Substitutions in an antibody against excinuclease ABC subunit C

The target is excinuclease ABC subunit C, a bacterial DNA repair protein, and the sequence used here may cover just one domain. Its site brings together the N-terminal segment, a strand surface and two helical stretches. The binder is an antibody Fv.

Target sequence: MKNVHQYYVYILASKIRGTLYIGMTNDLQRRVYEHKMGITKGFTSKYGVNKLIYFETFKDVNEAIEREKRLKKWNRAWKIELFEKNNPSWQDLAKDWYDDILTD

Starting design: VH: EVQLVESGGGLVQPGGSLRLSCAASGFTLSDYQMHWVRQAPGKGLEWVAYIYPYSDDISYADSVKGRFTISADTSKNTAYLQMNSLRAEDTAVYYCARAMPRKSSNPGVNLPQPFAYWGQGTLVTVSS VL: DIQMTQSPSSLSASVGDRVTITCRASQSNIPFLAWYQQKPGKAPKLLIYSAKKLQSGVPSRFSGSRSGTDFTLTISSLQPEDFATYYCQQNFSLPLTFGQGTKVEIK

This is the structural model for those sequences.
């Protein structure tokens, strides 16, 4: 018997028109929390790239892998065109996910 | 008014099967995470499984993986727990629970939530 | 998996007492914890969510707090209807896990 999983390809930003990061995960809430808390040292923690501005969902891990690879190869302008279609103000889509715990 | 009514519990021999139902009213089942939680007599609470019908997101506790199947029938507003290969340690009161509303502008994202509404429970006894 | 360890396993207190129950997570960085009350023969009832937030309809004598991996449920002035078993639950990472429970008995 199989568990049904969802996979996510996502884009983080440091701020409006700031630095972008593309990732993939099967647990978007936990992964975005980890980026916001700086739990894993690296690019996103060093440059404050922790606002979720875009994501796509998949049932098939291979489709998610291919999408992530494709987005990582896109130039910056194409990435921006992609997410600004529905998020022109670069709003943090996860701003309400953690209640007020992050602000303390 | 939100209500959850479990049914389908009873006495079964080890290796047997039961199907539990959780009939929901007062809300649209597909909009919420639905959970099964069990409590062995005199013991604490154990999370068993959940389904988010909107996105068909499903997960199980390790103790029941491969034996139990959670599902939902949105036309009947009912969640189900098919329990196969039952063991004595599966003896418990089984509750269905509905999570709190999601706090997200993106309804396709599954965020674990605490359990605001619970049914009355249905007893499953697995005994030789 | 994240284990939740509650203490004490039981306590006796008088009406009017301040009661404190502690739940410790086996891992750090757990932002979401809930507290439930369960009376004999009844389903659990949600009291506190997100460690500190009071569920609608729950008396203000109940409160929750967090310090590192330690979470605390406080009843500021115990009432006769507060005789019950209390459970914590982390609801951040699968599998969702409960503490073992704390039975509150009134003297």
């Amino acid at each position: 018997m199989k568990n049904v999983h969802q996979y996510y390809v996502y884009i983080l930003a440091s701020k409006i028109r700031g630095t972008l990061y593309i990732g993939m995960t099967n647990d978007l809430q936990r992964r975005v929390y980890e980026h916001k808390m700086g739990i894993t040292k690296g690019f996103t923690s060093k440059y404050g790239v922790n606002k979720l501005i875009y994501f796509e969902t998949f049932k098939d891990v291979n489709e998610a892998i291919e999408r992530e690879k494709r987005l990582k190869k896109w130039n910056r302008a194409w990435k921006i065109e992609l997410f600004e279609k529905n998020n022109p103000s670069w709003q943090d889509l996860a701003k309400d996910w953690y209640d007020d715990i992050l602000t303390d | 008014e939100v209500q959850l009514v479990e049914s389908g519990g009873g006495l079964v021999q080890p290796g047997g099967s039961l199907r539990l139902s959780c009939a929901a009213s007062g809300f649209t089942l597909s909009d919420y995470q639905m959970h099964w939680v069990r409590q062995a007599p005199g013991k604490g609470l154990e999370w068993v499984a959940y389904i988010y019908p909107y996105s068909d997101d499903i997960s199980y506790a390790d103790s029941v993986k491969g034996r139990f199947t959670i599902s939902a029938d949105t036309s009947k507003n009912t969640a189900y727990l098919q329990m196969n290969s039952l063991r004595a340690e599966d003896t418990a009161v089984y509750y269905c629970a509905r999570a709190m509303p999601r706090k997200s502008s993106n309804p396709g994202v599954n965020l674990p939530q605490p359990f605001a509404y619970w049914g009355q429970g249905t007893l499953v006894t697995v005994s030789s | 998996d994240i284990q939740m360890t509650q203490s004490p396993s039981s306590l006796s207190a008088s009406v009017g007492d301040r009661v404190t129950i502690t739940c410790r997570a086996s891992q750090s960085n757990i932002p979401f914890l809930a507290w439930y009350q369960q009376k004999p023969g009844k389903a659990p009832k949600l009291l506190i969510y997100s460690a500190k937030k009071l569920q609608s309809g729950v008396p203000s004598r109940f409160s929750g707090s967090r310090s590192g991996t330690d979470f605390t449920l406080t009843i500021s002035s115990l009432q006769p209807e507060d005789f019950a078993t209390y459970y914590c639950q982390q609801n951040f990472s699968l599998p969702l896990t409960f503490g073992q429970g704390t039975k509150v008995e009134i003297k």

All structures are modeled, and every statement about binding is a prediction rather than a measurement. Binder residues carry H: or L: for the heavy or light chain, and target residues have no prefix. Numbering runs sequentially along each chain, without an antibody numbering scheme.

At the start, CDR-H2 lies by V4, Q6 and K59, CDR-H3 covers F55 and W97, and the light chain meets R30, Y33, Y98 and I101. Each step modifies the best design so far, the incumbent, and is compared with it.

1. H:Y52R replaces a CDR-H2 tyrosine that has no consistent contact with the target. Is the variant predicted to be a poorer binder than the incumbent? Yes, a poorer one, with no reliable pose. No lost contact explains this, though the ring may help support the neighboring loops.

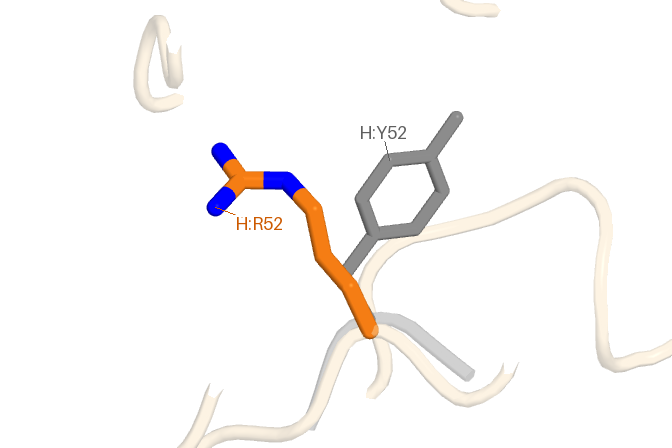
H:Y52R laid onto the earlier pose, with the old side chain gray, the new one orange and no target residue (blue in these close-ups) near enough to draw. In every panel, a dashed line is a polar contact in that particular model; only those that persist from model to model count as bonds in the text.

2. L:N29W + L:P31G changes CDR-L1, where the asparagine rests against I39 and the proline against Y33 and I101. Would the variant be expected to lose grip? Yes, its grip would loosen, and its placement is uncertain. Glycine gives up a rigid, nonpolar ring and tryptophan adds considerable bulk, so either could be responsible.

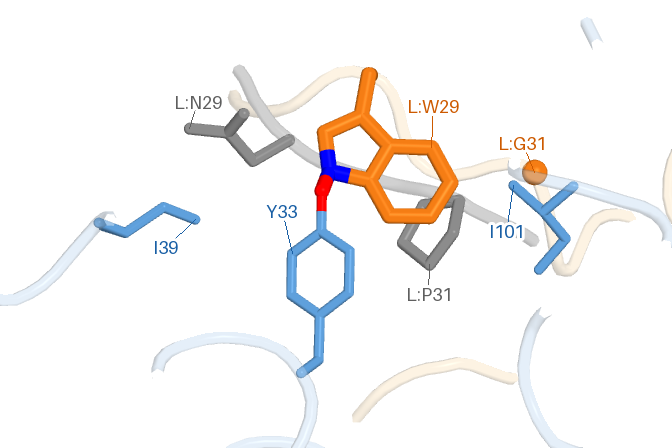
L:N29W + L:P31G with target residues Y33, I39 and I101.

3. H:S104R + H:G108S alters CDR-H3, where the serine hydrogen-bonds to W97 and the glycine just brushes Y8. Is predicted binding lost? Yes, it declines, and the model cannot place the antibody with confidence. Arginine may not reproduce the serine's bond, or the loop may need glycine's flexibility; the pair leaves this open.

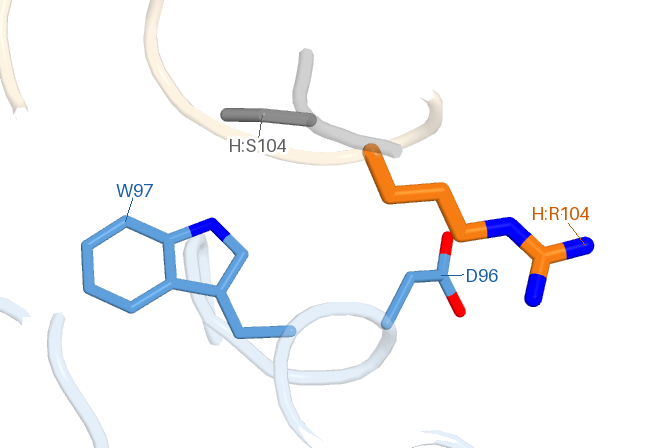
H:S104R laid onto the earlier pose, with target residues D96 and W97.

4. H:S55T + H:D57I acts on CDR-H2. The serine makes backbone hydrogen bonds with Q6 and K59, while the aspartate has no lasting contact. What is the computed verdict? Beneficial, and the pair joins the incumbent. H:T55 keeps the K59 bond, H:I57 leans on Q6, and framework residue H:Y60 gains contacts with M1 and K2 and a backbone hydrogen bond to N3. Trading an unpartnered charge for a nonpolar side chain may help the loop settle against the N-terminal segment, but neither substitution is tested alone.

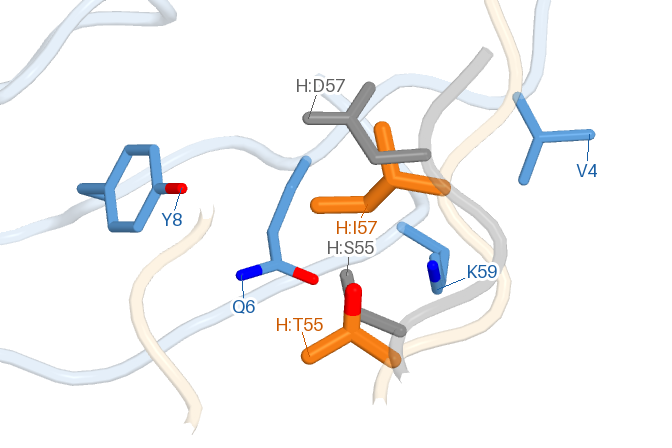
H:S55T + H:D57I with target residues V4, Q6, Y8 and K59.

5. L:I30D puts an acid in place of a CDR-L1 isoleucine that only grazes R30. Is it fair to call this a better predicted binder? No, it is far worse, and no dependable pose emerges. A nearby arginine does not guarantee a salt bridge. The isoleucine may instead anchor its loop, a nonpolar job that aspartate would do badly.

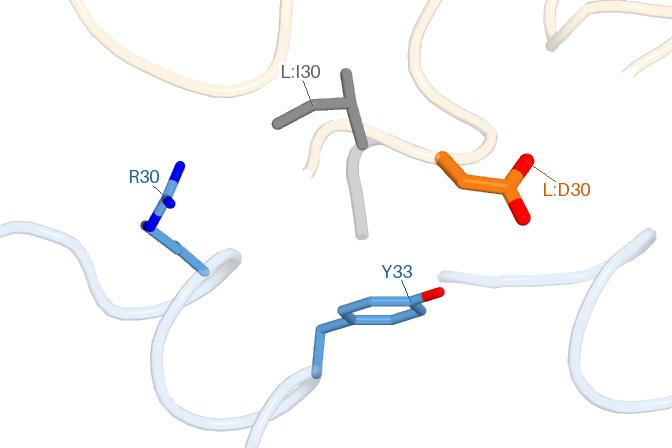
L:I30D laid onto the earlier pose, with target residues R30 and Y33.

6. H:D56R reverses the charge of a CDR-H2 residue in slight contact with V4 and K59. Is modeled binding preserved? No, it is reduced, and the pose is in doubt. An acid plausibly suits the neighborhood of the positive K59, which would repel an arginine.

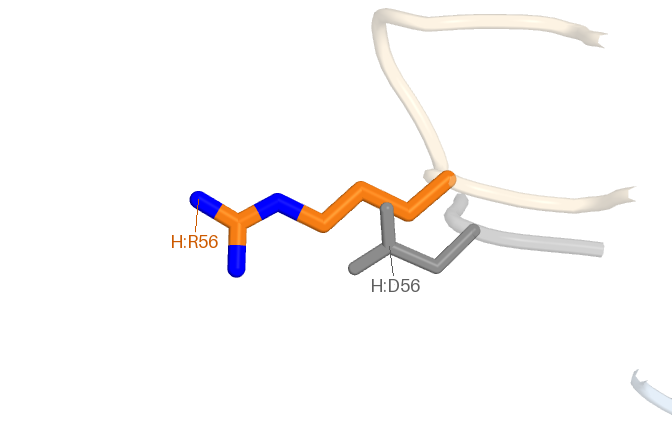
H:D56R, with no target residue near enough to draw.

7. L:F92W enlarges a CDR-L3 ring that sits against R30 and Y33. Is the variant a poorer binder in the model? No, it is a better one, and it becomes the incumbent. The tryptophan spans Q29, R30, Y33 and Y98 and makes a backbone hydrogen bond with R30. Elsewhere, H:K103 gains a salt bridge to D99, and H:F68 a main-chain bond to M1. The broader ring probably fills the space between the helical stretches more completely.

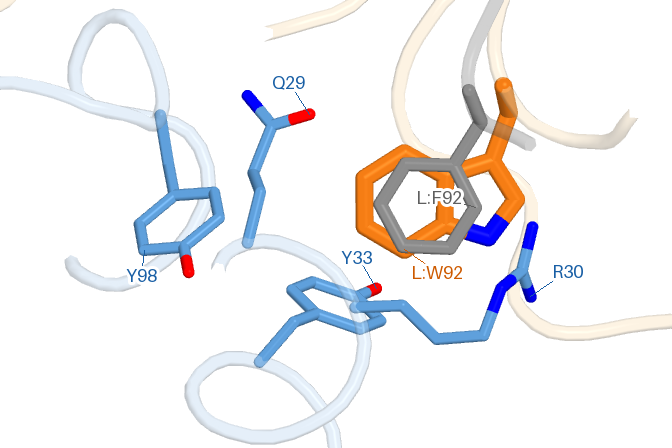
L:F92W with target residues Q29, R30, Y33 and Y98.

8. H:Y52R returns on the current incumbent, where the tyrosine still has no regular partner on the target. Would the predicted grip loosen this time? Yes, it would. The arginine finds no partner either, and the backbone hydrogen bond between H:T55 and K59 disappears. Together with step 1, this suggests that the tyrosine helps position CDR-H2.

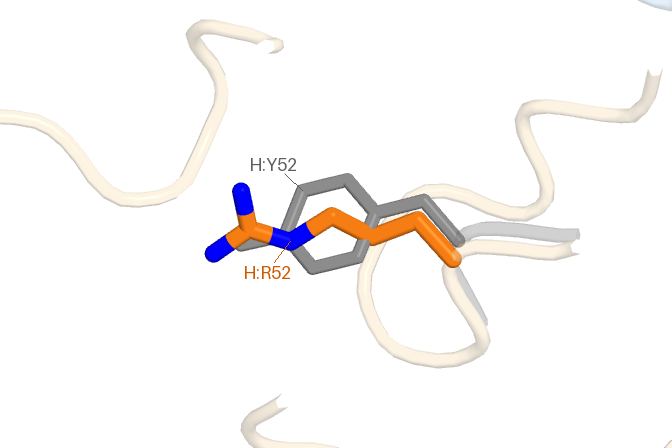
H:Y52R, again with no target residue within drawing range.

9. H:I57R + H:S59R adds two positive charges to CDR-H2, replacing the isoleucine that lies against Q6 and a serine that skims N3. Is computed binding lost? Yes, it falls sharply, leaving no trustworthy pose. Two long, charged side chains may crowd the N-terminal segment or be repelled by nearby lysines, though their effects cannot be separated.

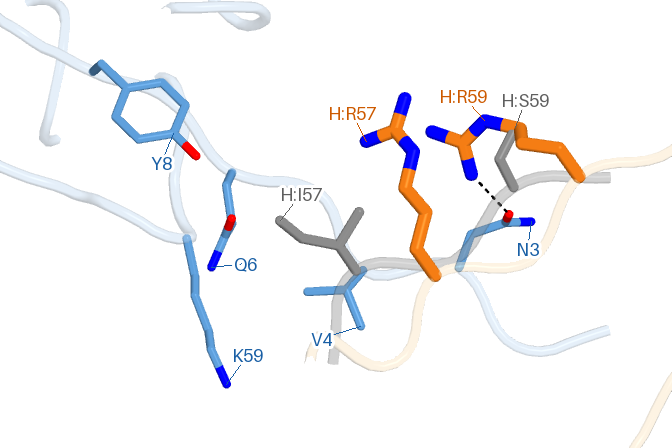
H:I57R + H:S59R with target residues N3, V4, Q6, Y8 and K59.

10. H:P112N replaces a CDR-H3 proline that rests against Q29. What verdict does the model give? Strongly beneficial, so the substitution is carried forward. H:N112 makes a backbone hydrogen bond with Q29, and H:N110 gains one with Y8. Proline lacks a backbone NH and restricts the chain, so its removal may matter more than the asparagine side chain does.

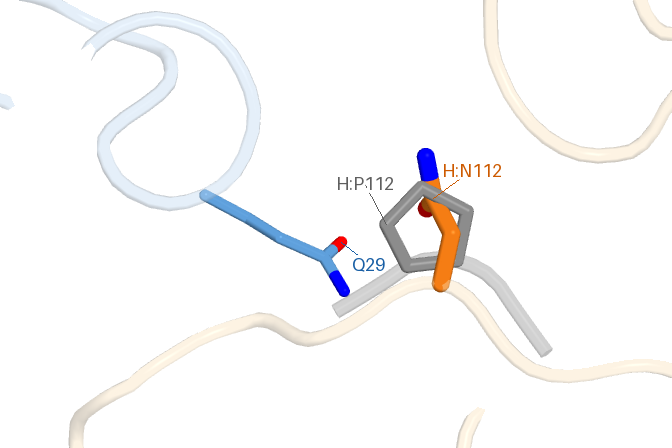
H:P112N with target residue Q29.

11. H:T55S + H:S59Y revisits CDR-H2. The threonine touches Q6 and makes a backbone hydrogen bond with K59, and the serine hardly reaches N3. Should we agree that this is a better predicted binder? Yes, and both substitutions are kept. The restored H:S55 hydrogen-bonds to Q6 and retains the K59 bond, while H:D56 adds another backbone bond to K59. H:Y59 lies along N3 and H5 and hydrogen-bonds to the latter. Tyrosine's reach and polar tip seem suited to this segment, although the gain belongs to the pair.

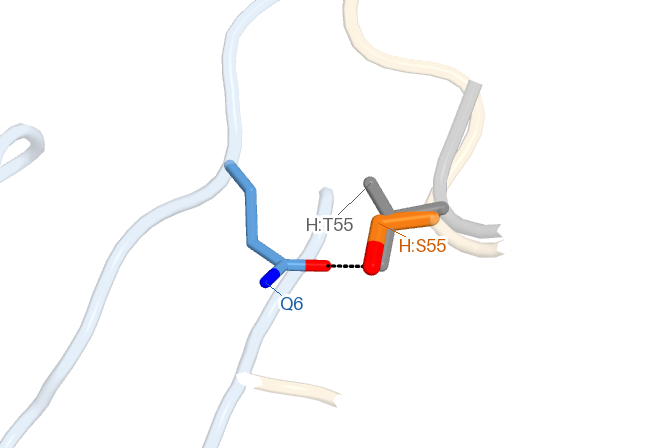
H:T55S with target residue Q6.

12. H:L111Y swaps a CDR-H3 leucine nestled against Q29 and W97 for an aromatic residue. Is predicted binding preserved? Yes, it is essentially unchanged, and the incumbent stays. The tyrosine keeps both contacts and hydrogen-bonds to W97, while H:G108 gains a backbone bond to Y8. The extra bonds bring no clear benefit, perhaps because covering this patch is what counts and leucine already does so.

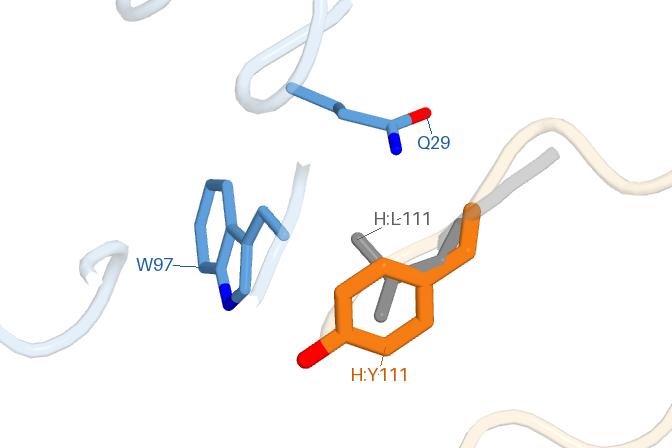
H:L111Y with target residues Q29 and W97.

13. H:S104W puts a large ring in place of the CDR-H3 serine, which by now only brushes W97. Is the variant expected to be a poorer binder? No, an equivalent one, and it is not adopted. The tryptophan makes no persistent contact, and H:K103 loses its contact with D96 and its salt bridge to D99. These losses leave the even outcome unexplained, though they hint that the salt bridge is dispensable.

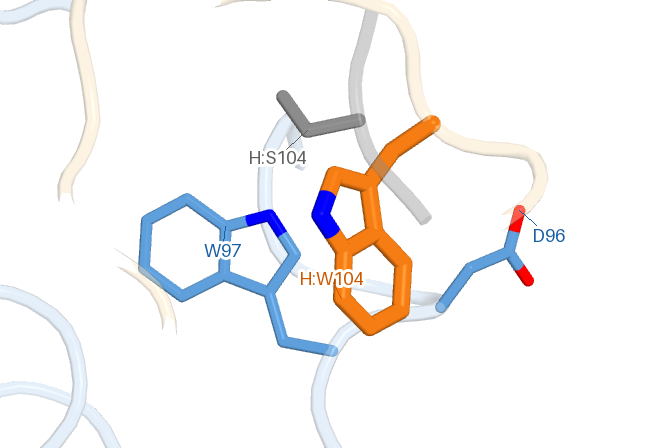
H:S104W with target residues D96 and W97.

14. H:Y59S + L:F32Y removes the tyrosine that engages N3 and H5 and adds a hydroxyl to the CDR-L1 ring lying against Y98 and I101. Would the modeled grip loosen? Yes, it would. H:S59 scarcely reaches N3, and L:Y32 keeps I101 and hydrogen-bonds to the W97 backbone but loses Y98. H:T69 picks up M1, while the H:Y60 bond to M1, the L:W92 bond to R30 and an L:S50 contact with D99 are lost. With both chains giving up contacts, either substitution could be the cause.

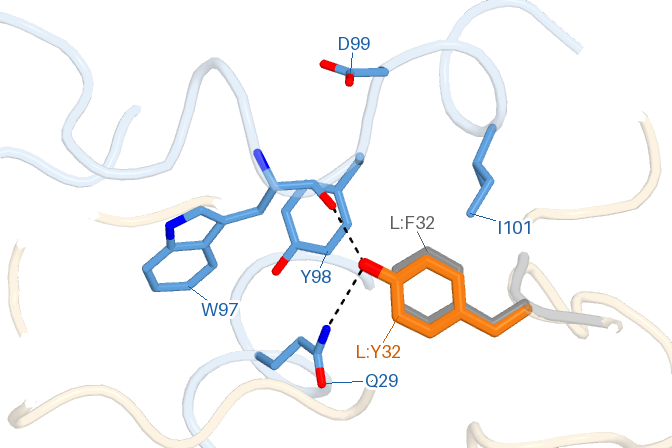
L:F32Y with target residues Q29, W97, Y98, D99 and I101.

15. H:N112M + L:W92N replaces the asparagine whose backbone bond holds Q29 and the tryptophan spanning Q29, R30, Y33 and Y98. Is binding lost in the prediction? Yes, it declines. H:M112 keeps the Q29 bond, but L:N92 makes no stable contact. L:F32 now touches Q29, while H:Y59 loses its bond to H5 and H:K103 its contact with D96. The missing ring is the likelier cause, in line with step 7, although the methionine is not tested alone.

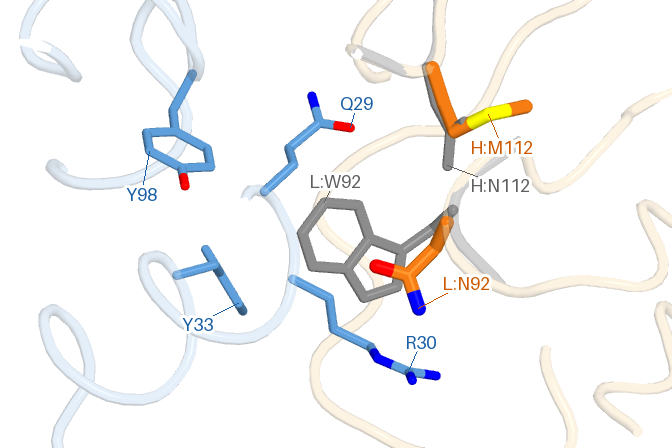
L:W92N + H:N112M with target residues Q29, R30, Y33 and Y98.

The best design is the incumbent from step 11, carrying H:D57I + H:S59Y + H:P112N + L:F92W, with H:S55 back as it began. It is predicted to bind far better than the starting design, and its modeled interface is confident.

Final design: VH: EVQLVESGGGLVQPGGSLRLSCAASGFTLSDYQMHWVRQAPGKGLEWVAYIYPYSDIIYYADSVKGRFTISADTSKNTAYLQMNSLRAEDTAVYYCARAMPRKSSNPGVNLNQPFAYWGQGTLVTVSS VL: DIQMTQSPSSLSASVGDRVTITCRASQSNIPFLAWYQQKPGKAPKLLIYSAKKLQSGVPSRFSGSRSGTDFTLTISSLQPEDFATYYCQQNWSLPLTFGQGTKVEIK

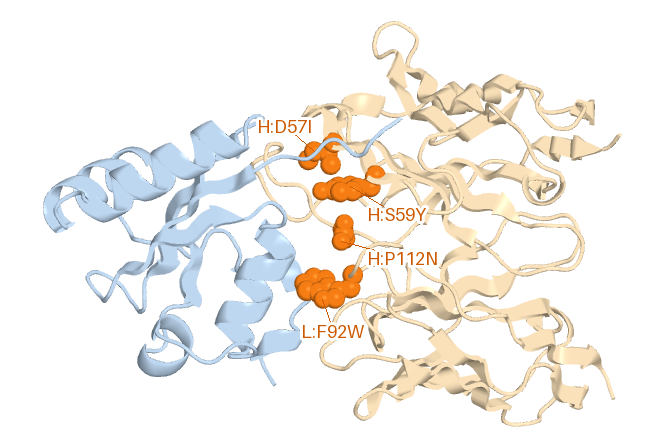
The final complex, with the target pale blue, the binder pale orange and side chains that differ from the start as orange spheres.

For this target, the predictions favor broad nonpolar cover over the helices. That means a large aromatic at L:92 against Q29, R30, Y33 and Y98, flanked by L:P31 and L:F32 against I101. In CDR-H3, H:V109 covers F55 and W97, and leucine or tyrosine serves at H:111. Asparagine is strongly favored over proline at H:112, probably because it permits a backbone bond to Q29.

Along the N-terminal segment, the favored designs combine hydrogen bonds with close side-chain contact. They have a small hydroxyl residue at H:55, isoleucines at H:57 and H:58 against Q6 and V4, and tyrosines at H:59 and H:60 reaching H5 and M1 through N3.

The predictions argue against arginine at the CDR-H2 positions tried, an acid at L:30, and combinations that remove the rings at L:31, L:92 or H:59. They also favor keeping H:Y52, H:D56 and L:I30, which appear to matter despite having little or no side-chain contact with the target.